Editing a nanobody against the hydrogenase maturation factor HypA

The target, HypA from Youngiibacter (possibly one domain of it): MHELPLTHRIFAQAMKAAEENGAVRIDAVYLKVGEMRDFIEEITQKYWDHISKGTIAEGAKVRFIRVPAAAGCSSCGEIFNFDWRSKAVTICPKCGSTDAALYSGSELEVVRIAIV

The starting nanobody: QVQLVESGGGPVEAGGSLRLSCAASGRTFNINAMAWFRQAPGKEREFLSVLQLRFDDASIADSVKGRFTMSRDPAKITVYLQMNGLKPEDTAVYYCAADSGDNNIVRLSPSSYDDWGQGTQVTVSS

Modelled complex:
């Protein structure tokens, strides 16, 4: 189960940022979550509520900022959304090249916190 | 220096609406967030809303959620507070504040803000 260690990492990141900014409470945590991640907002909130008990992060709302799965063509530079669940070869819609790299969709990071 | 000027306050009947404006001037290119607070007589300054200008993302206090909406003018550093369904308990001086700090920190405490407007009085009669 990979979700629990990742939620602990997100919690540690938020706590560090809050401490560095002199916070007495964390009210919300904003997560950039790539489409290819298997994270559900409501489940992540439940893990957070458990982990954060007794800390300044207790009761903080976890909000997802979704990022689509996109590839970047190495030949022409086109950025395009793709079906990340398909095993078919990813083809650039502009130039037809099969030489593409992941541009976005695997993100899992704290991008903002709301503090008191 | 940044200068903030609130406007749009005044008397209003209960159930009515007001739209407050806050215009920023001076060295405004460093402003990352603008916020609304209010202070009723004998009370501490209360957080109402904050807008992160770069992300166009607003946070609204639970006490006014559904009645108050924060927005901005994209052409200039001006934010608005639309207040609907006003009640006598909304009577307060309303303040605008600006934050030039880290874009990644949303600040809910008045003590976190360095730049403040003079305030505009809102008086809601029953």
């Amino acid at each position: 189960m990979h979700e629990l260690p990742l939620t602990h990492r997100i919690f540690a990141q938020a706590m560090k940022a809050a401490e560095e900014n002199g916070a007495v409470r964390i009210d919300a945590v904003y997560l950039k979550v790539g489409e290819m991640r298997d994270f559900i907002e409501e489940i992540t909130q439940k893990y957070w509520d458990h982990i954060s008990k007794g800390t300044i992060a207790e009761g903080a709302k976890v909000r997802f900022i979704r990022v689509p799965a996109a590839a970047g063509c190495s030949s022409c530079g086109e950025i395009f959304n793709f079906d990340w669940r398909s095993k078919a070869v990813t083809i650039c819609p502009k130039c037809g090249s099969t030489d593409a790299a992941l541009y976005s969709g695997s993100e899992l990071e704290v991008v903002r916190i709301a503090i008191v | 220096q940044v200068q903030l000027v609130e406007s749009g306050g005044g008397p209003v009947e209960a159930g009515g609406s007001l739209r407050l404006s806050c215009a920023a001037s001076g060295r405004t290119f460093n402003i990352n967030a603008m916020a609304w607070f209010r202070q009723a007589p004998g009370k501490e300054r209360e957080f109402l809303s904050v807008l992160q200008l770069r992300f166009d993302d607003a946070s609204i206090a639970d006490s006014v959620k559904g009645r108050f909406t924060m927005s901005r003018d994209p052409a200039k550093i001006t934010v608005y507070l639309q207040m609907n369904g006003l009640k006598p308990e909304d009577t307060a001086v309303y303040y605008c504040a600006a934050d030039s700090g880290d874009n990644n920190i949303v600040r809910l405490s008045p003590s976190s803000y360095d730049d403040w407007g003079q305030g505009t009085q809102v008086t809601v009669s029953s």

All structures and effects described here are predictions, and none rests on a binding measurement. Residues are numbered sequentially along each chain, with no antibody numbering scheme.

The site consists mostly of the target's β-strands, plus N21 from a helix. The binder's CDR3 runs alongside one strand, with N104, V106 and L108 making backbone hydrogen bonds to target I113 and I115. Binder I105 rests against target N21, I113 and I115, and binder R107 hydrogen-bonds to that same N21. From CDR2, F55 and D57 meet target R112, while S59 reaches target Y30. The starting design is the current lead until a candidate surpasses it.

Candidate 1. The edits are S to G at position 59 and I to T at position 105, and predicted affinity falls far below that of the current lead. No reliable binding arrangement emerges. Glycine lacks the hydroxyl that reaches target Y30, and threonine offers less nonpolar surface to target I113 and I115. Either loss could matter, and neither edit is kept.

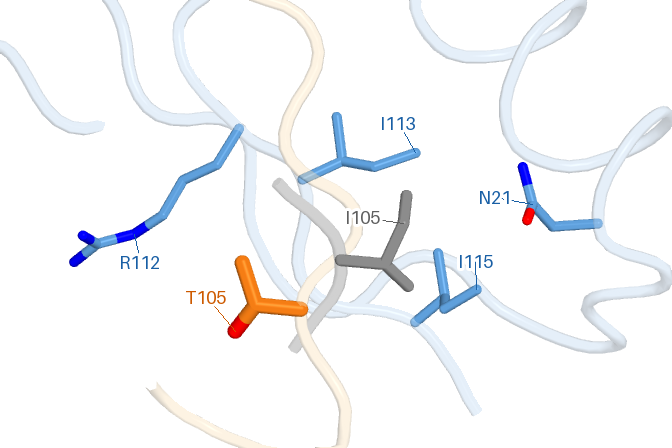
I to T at position 105 is shown with target N21, R112, I113 and I115, with the old side chain gray, the new one orange and target residues blue. The close-ups each come from a single predicted structure, whose polar contacts are dashed; the text follows the consensus of the predictions, so the two can differ.

Candidate 2. With V to L at position 106, engagement with the target likely remains steady. Leucine keeps the backbone bonds to target I113 and I115 and the contact with A114, and extends to target Y30 and R112. The extra reach brings no evident gain, so the current lead stands.

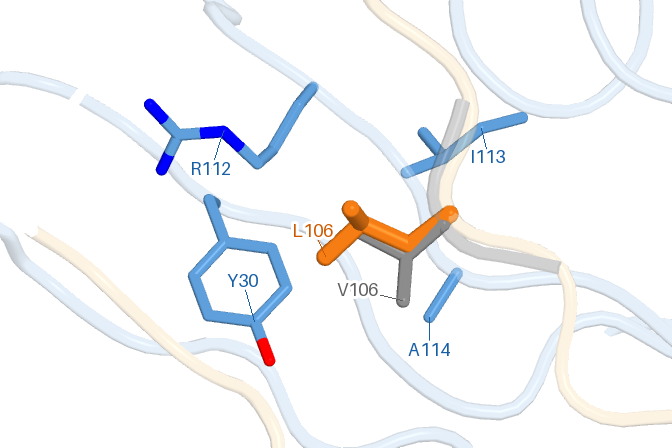
V to L at position 106 is shown with target Y30, R112, I113 and A114.

Candidate 3. When F to Y at position 55 is introduced, predicted binding holds steady. Phenylalanine lies against target R112, whereas tyrosine only grazes it, and binder N104 loses touch with target V111. These contacts seem to tolerate some loosening. The edit is set aside.

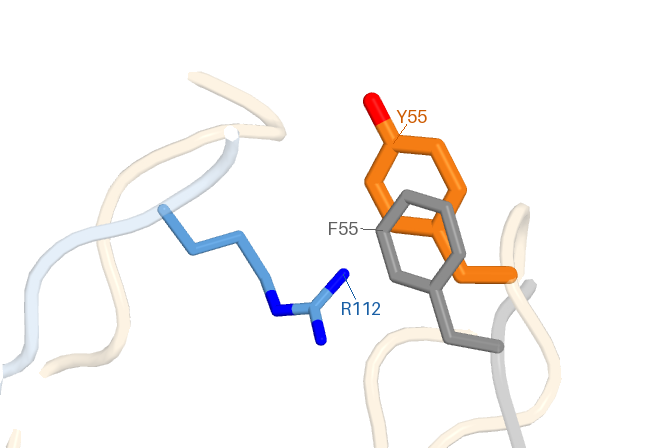
F to Y at position 55 is shown with target R112.

Candidate 4. Carrying D to N at position 57, the nanobody is expected to bind about as well as the current lead. The neutral amide gives up the salt bridge to target R112 and settles against target N21, with the binder docked differently. That shift makes this a poor test of the salt bridge itself, and the edit is not kept.

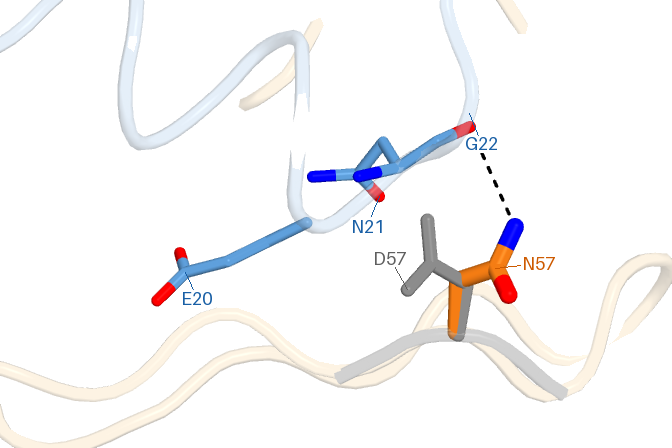
D to N at position 57 is shown with target E20, N21 and G22, with the old binder laid onto the new pose.

Candidate 5. The edits are S to E at position 59 and V to L at position 106, and predicted affinity improves. Like serine, glutamate hydrogen-bonds to target Y30, but it also lies against target Y30 and A114 and forms a salt bridge with target R63. Leucine keeps the strand pairing and adds contact with target Y30. Nearby, binder D57 now rests on target Y30 and R112, and the backbone of binder A58 hydrogen-bonds to that tyrosine. Since leucine alone is neutral in candidate 2, glutamate probably drives the gain, though the two may cooperate. Both edits enter the current lead.

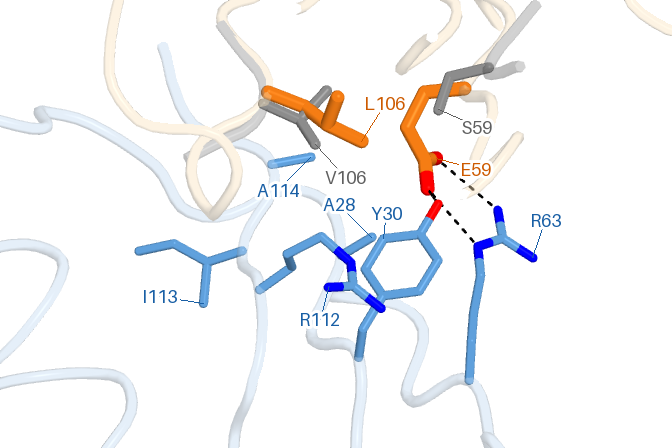
S to E at position 59 and V to L at position 106 are shown with target A28, Y30, R63, R112, I113 and A114.

Candidate 6. With E to S at position 59 and R to L at position 107, modelled engagement stays about level. Serine exchanges glutamate's contacts for a hydrogen bond to target D27. Leucine leaves target N21 for A114, I115 and V116, bonding to I115 through its backbone. The binder sits differently, which may offset the lost salt bridge. Neither edit is carried forward.

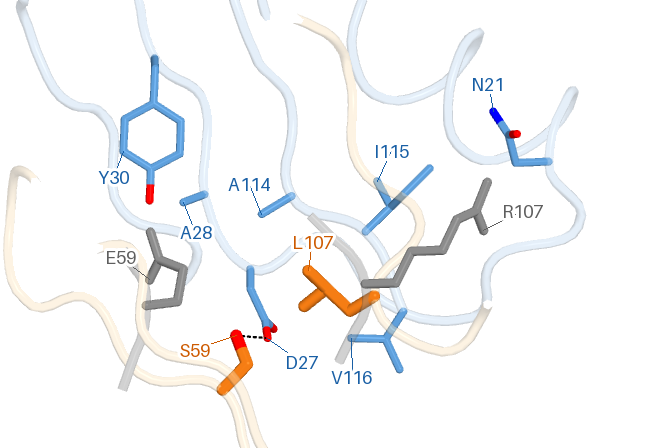
E to S at position 59 and R to L at position 107 are shown with target N21, D27, A28, Y30, A114, I115 and V116.

Candidate 7. When D to G at position 57 and R to Y at position 107 are introduced, predicted binding declines sharply. The binder can no longer be placed with confidence. Glycine cannot make the salt bridge to target R112, and tyrosine may disrupt the hydrogen bond to target N21, but their effects cannot be separated. Both are dropped.

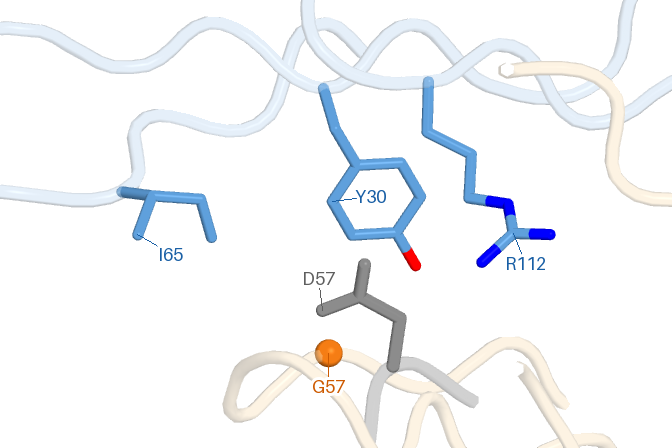
D to G at position 57 is shown with target Y30, I65 and R112.

Candidate 8. Carrying N to K at position 104 and L to K at position 108, the nanobody is predicted to be a weaker binder. Both positions keep their backbone bonds, but binder K104 loses asparagine's contacts with target V111 and R112. Binder K108 gains a salt bridge to target D27 while losing packing against I115 and V116. Binder D57, A58 and L106 also lose contacts with target Y30. The new charge pair apparently cannot repay these losses, and the current lead stands.

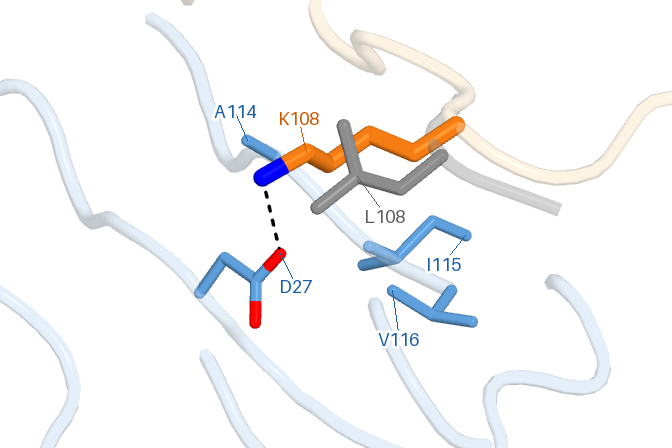
L to K at position 108 is shown with target D27, A114, I115 and V116.

Candidate 9. With N to S at position 30, engagement with the target is predicted to intensify. Neither residue at this CDR1 position touches the target consistently. Binder L106 trades contact with target Y30 for R112, but the contacts do not explain the gain. The edit joins the current lead.

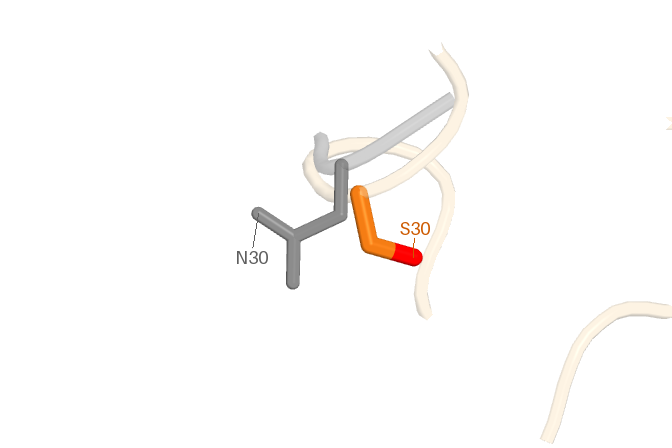
N to S at position 30 is shown, with no target residue close enough to draw.

Candidate 10. When F to G at position 55 and S to F at position 109 are introduced, predicted binding drops steeply. No trustworthy complex results. Glycine removes the ring lying against target R112, while phenylalanine adds bulk where serine only brushes target I115 and V116. Lost packing, crowding or both could be responsible, and neither edit is kept.

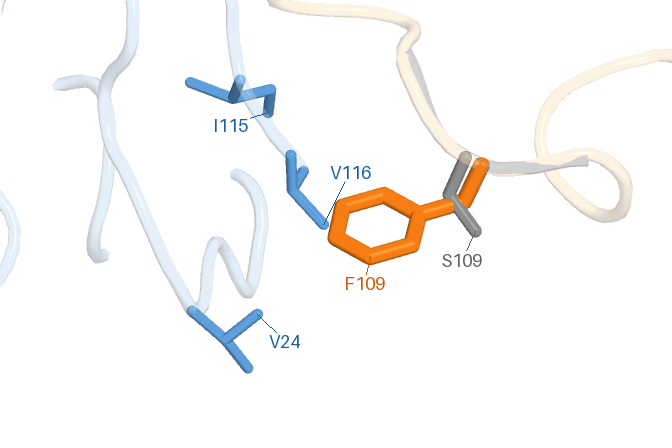
S to F at position 109 is shown with target V24, I115 and V116, with the variant laid onto the earlier design's pose.

Candidate 11. Carrying E to D at position 59, the nanobody is expected to bind more weakly than the current lead. Aspartate retains the salt bridge to target R63, but loses the hydrogen bond to Y30 and the packing against Y30 and A114. Its negative charge also sits near that of target D27. Charge alone seems insufficient, with glutamate's extra methylene supplying useful reach. Glutamate stays.

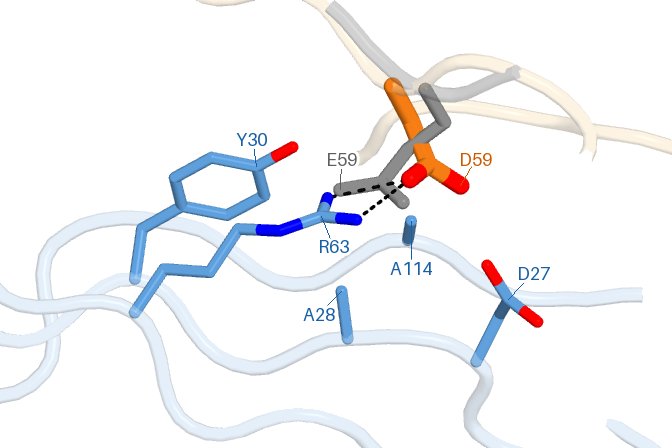
E to D at position 59 is shown with target D27, A28, Y30, R63 and A114.

Candidate 12. The edits are F to R at position 55 and L to F at position 108, and predicted affinity is greatly diminished. There is no dependable pose to inspect. Arginine could be repelled by target R112, and a rigid ring may fit poorly where leucine meets target D27, I115 and V116. Neither cause is isolated, and both edits are dropped.

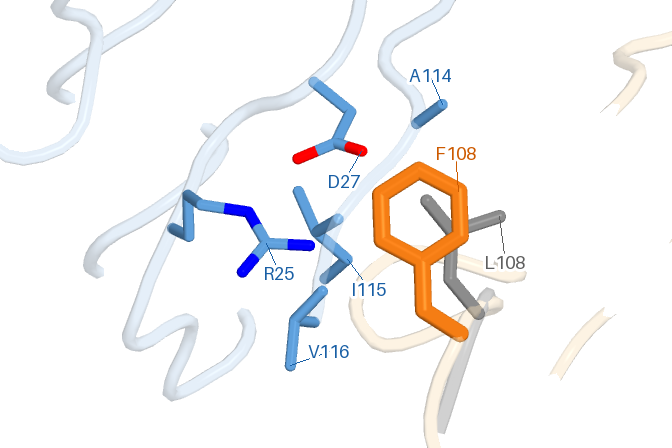
L to F at position 108 is shown with target R25, D27, A114, I115 and V116, with the variant laid onto the earlier design's pose.

Candidate 13. With N to V at position 103, modelled engagement strengthens. Both residues only skim target R112, and the one new feature, binder E59 approaching target D27, would ordinarily be unfavorable. Valine's preference for extended backbones might steady CDR3, but the contacts offer no explanation. The edit enters the current lead.

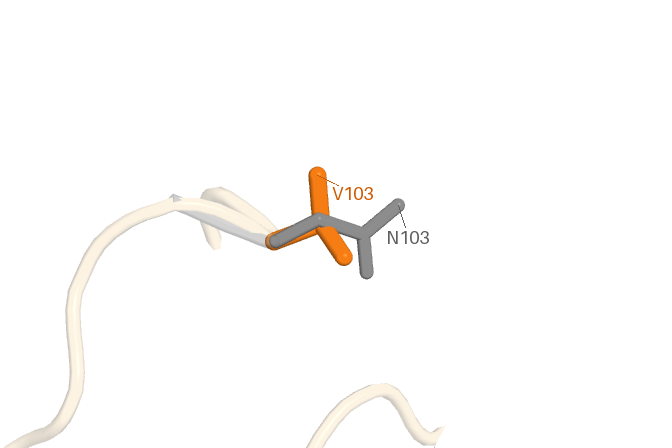
N to V at position 103 is shown, with no target residue close enough to draw.

Candidate 14. When L to N at position 108 is introduced, predicted binding declines sharply. Asparagine keeps the backbone bond to target I115 and hydrogen-bonds to target D27, but loses leucine's packing against D27, I115 and V116. As candidate 8 suggests, a polar interaction seems a poor substitute for nonpolar contact here. Leucine stays.

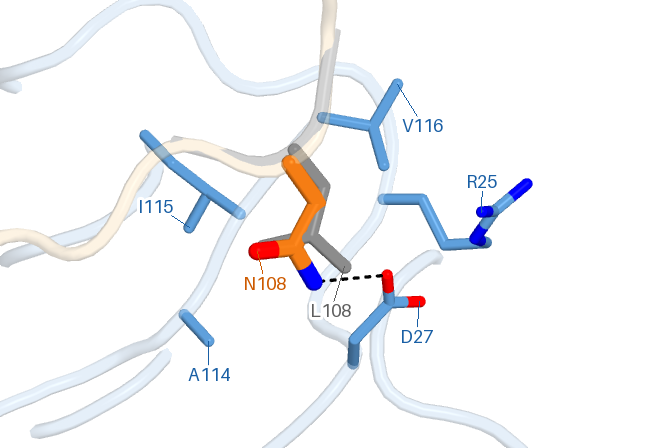
L to N at position 108 is shown with target R25, D27, A114, I115 and V116.

Candidate 15. Carrying E to S at position 59, the nanobody is predicted to be a far weaker binder. Serine hardly reaches target Y30 and loses target R63 and A114. Removing the like charge near target D27 apparently does not compensate. Unlike candidate 6, this reversal comes alone, so it supports glutamate's importance. The current lead stands.

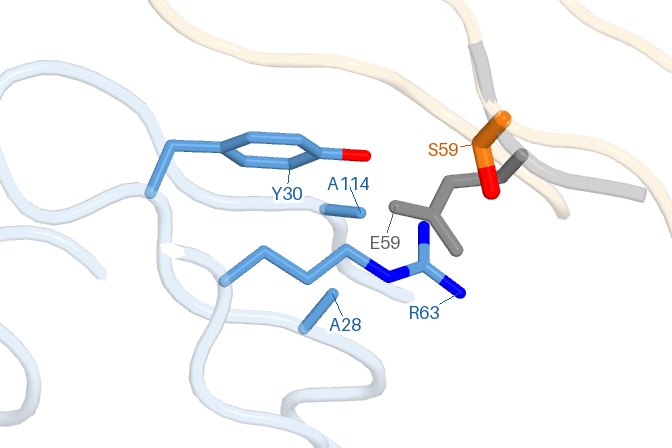
E to S at position 59 is shown with target A28, Y30, R63 and A114.

The best design overall is candidate 13, which has a confidently modelled interface and is predicted to bind far better than the start. It carries N to S at position 30, S to E at position 59, N to V at position 103 and V to L at position 106.

Its sequence: QVQLVESGGGPVEAGGSLRLSCAASGRTFSINAMAWFRQAPGKEREFLSVLQLRFDDAEIADSVKGRFTMSRDPAKITVYLQMNGLKPEDTAVYYCAADSGDVNILRLSPSSYDDWGQGTQVTVSS

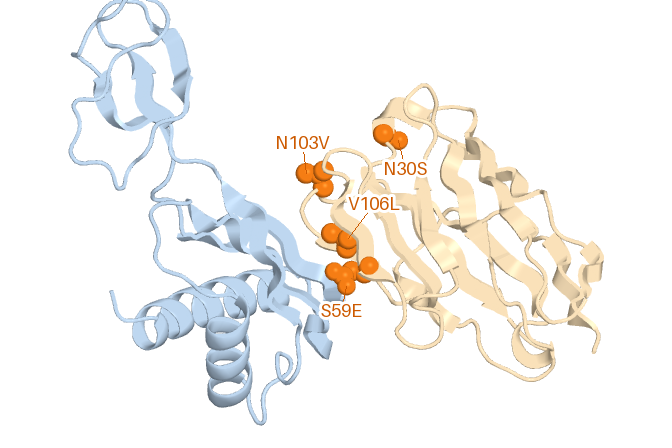
The whole final complex is shown with the target pale blue, the binder pale orange and the side chains that differ from the start as orange spheres.

Against this target, the predictions favor a CDR3 whose positions 104, 106 and 108 pair through the backbone with target I113 and I115. Nonpolar side chains accompany that pairing: isoleucine at 105, leucine or valine at 106, and especially leucine at 108. In CDR2 they favor glutamate at 59, long enough to reach target Y30, R63 and A114 together. An aromatic residue at 55 and aspartate at 57 suit target R112, although the evidence that they are required is weaker. Serine at binder position 30 and valine at 103 help for reasons the contacts do not reveal.

The predictions discourage shortening binder E59 or trading the packing of binder L108 for a polar contact with target D27. Glycine at 55, 57 or 59 and added aromatic bulk at 107 to 109 also warrant caution, though each appears only alongside a second edit.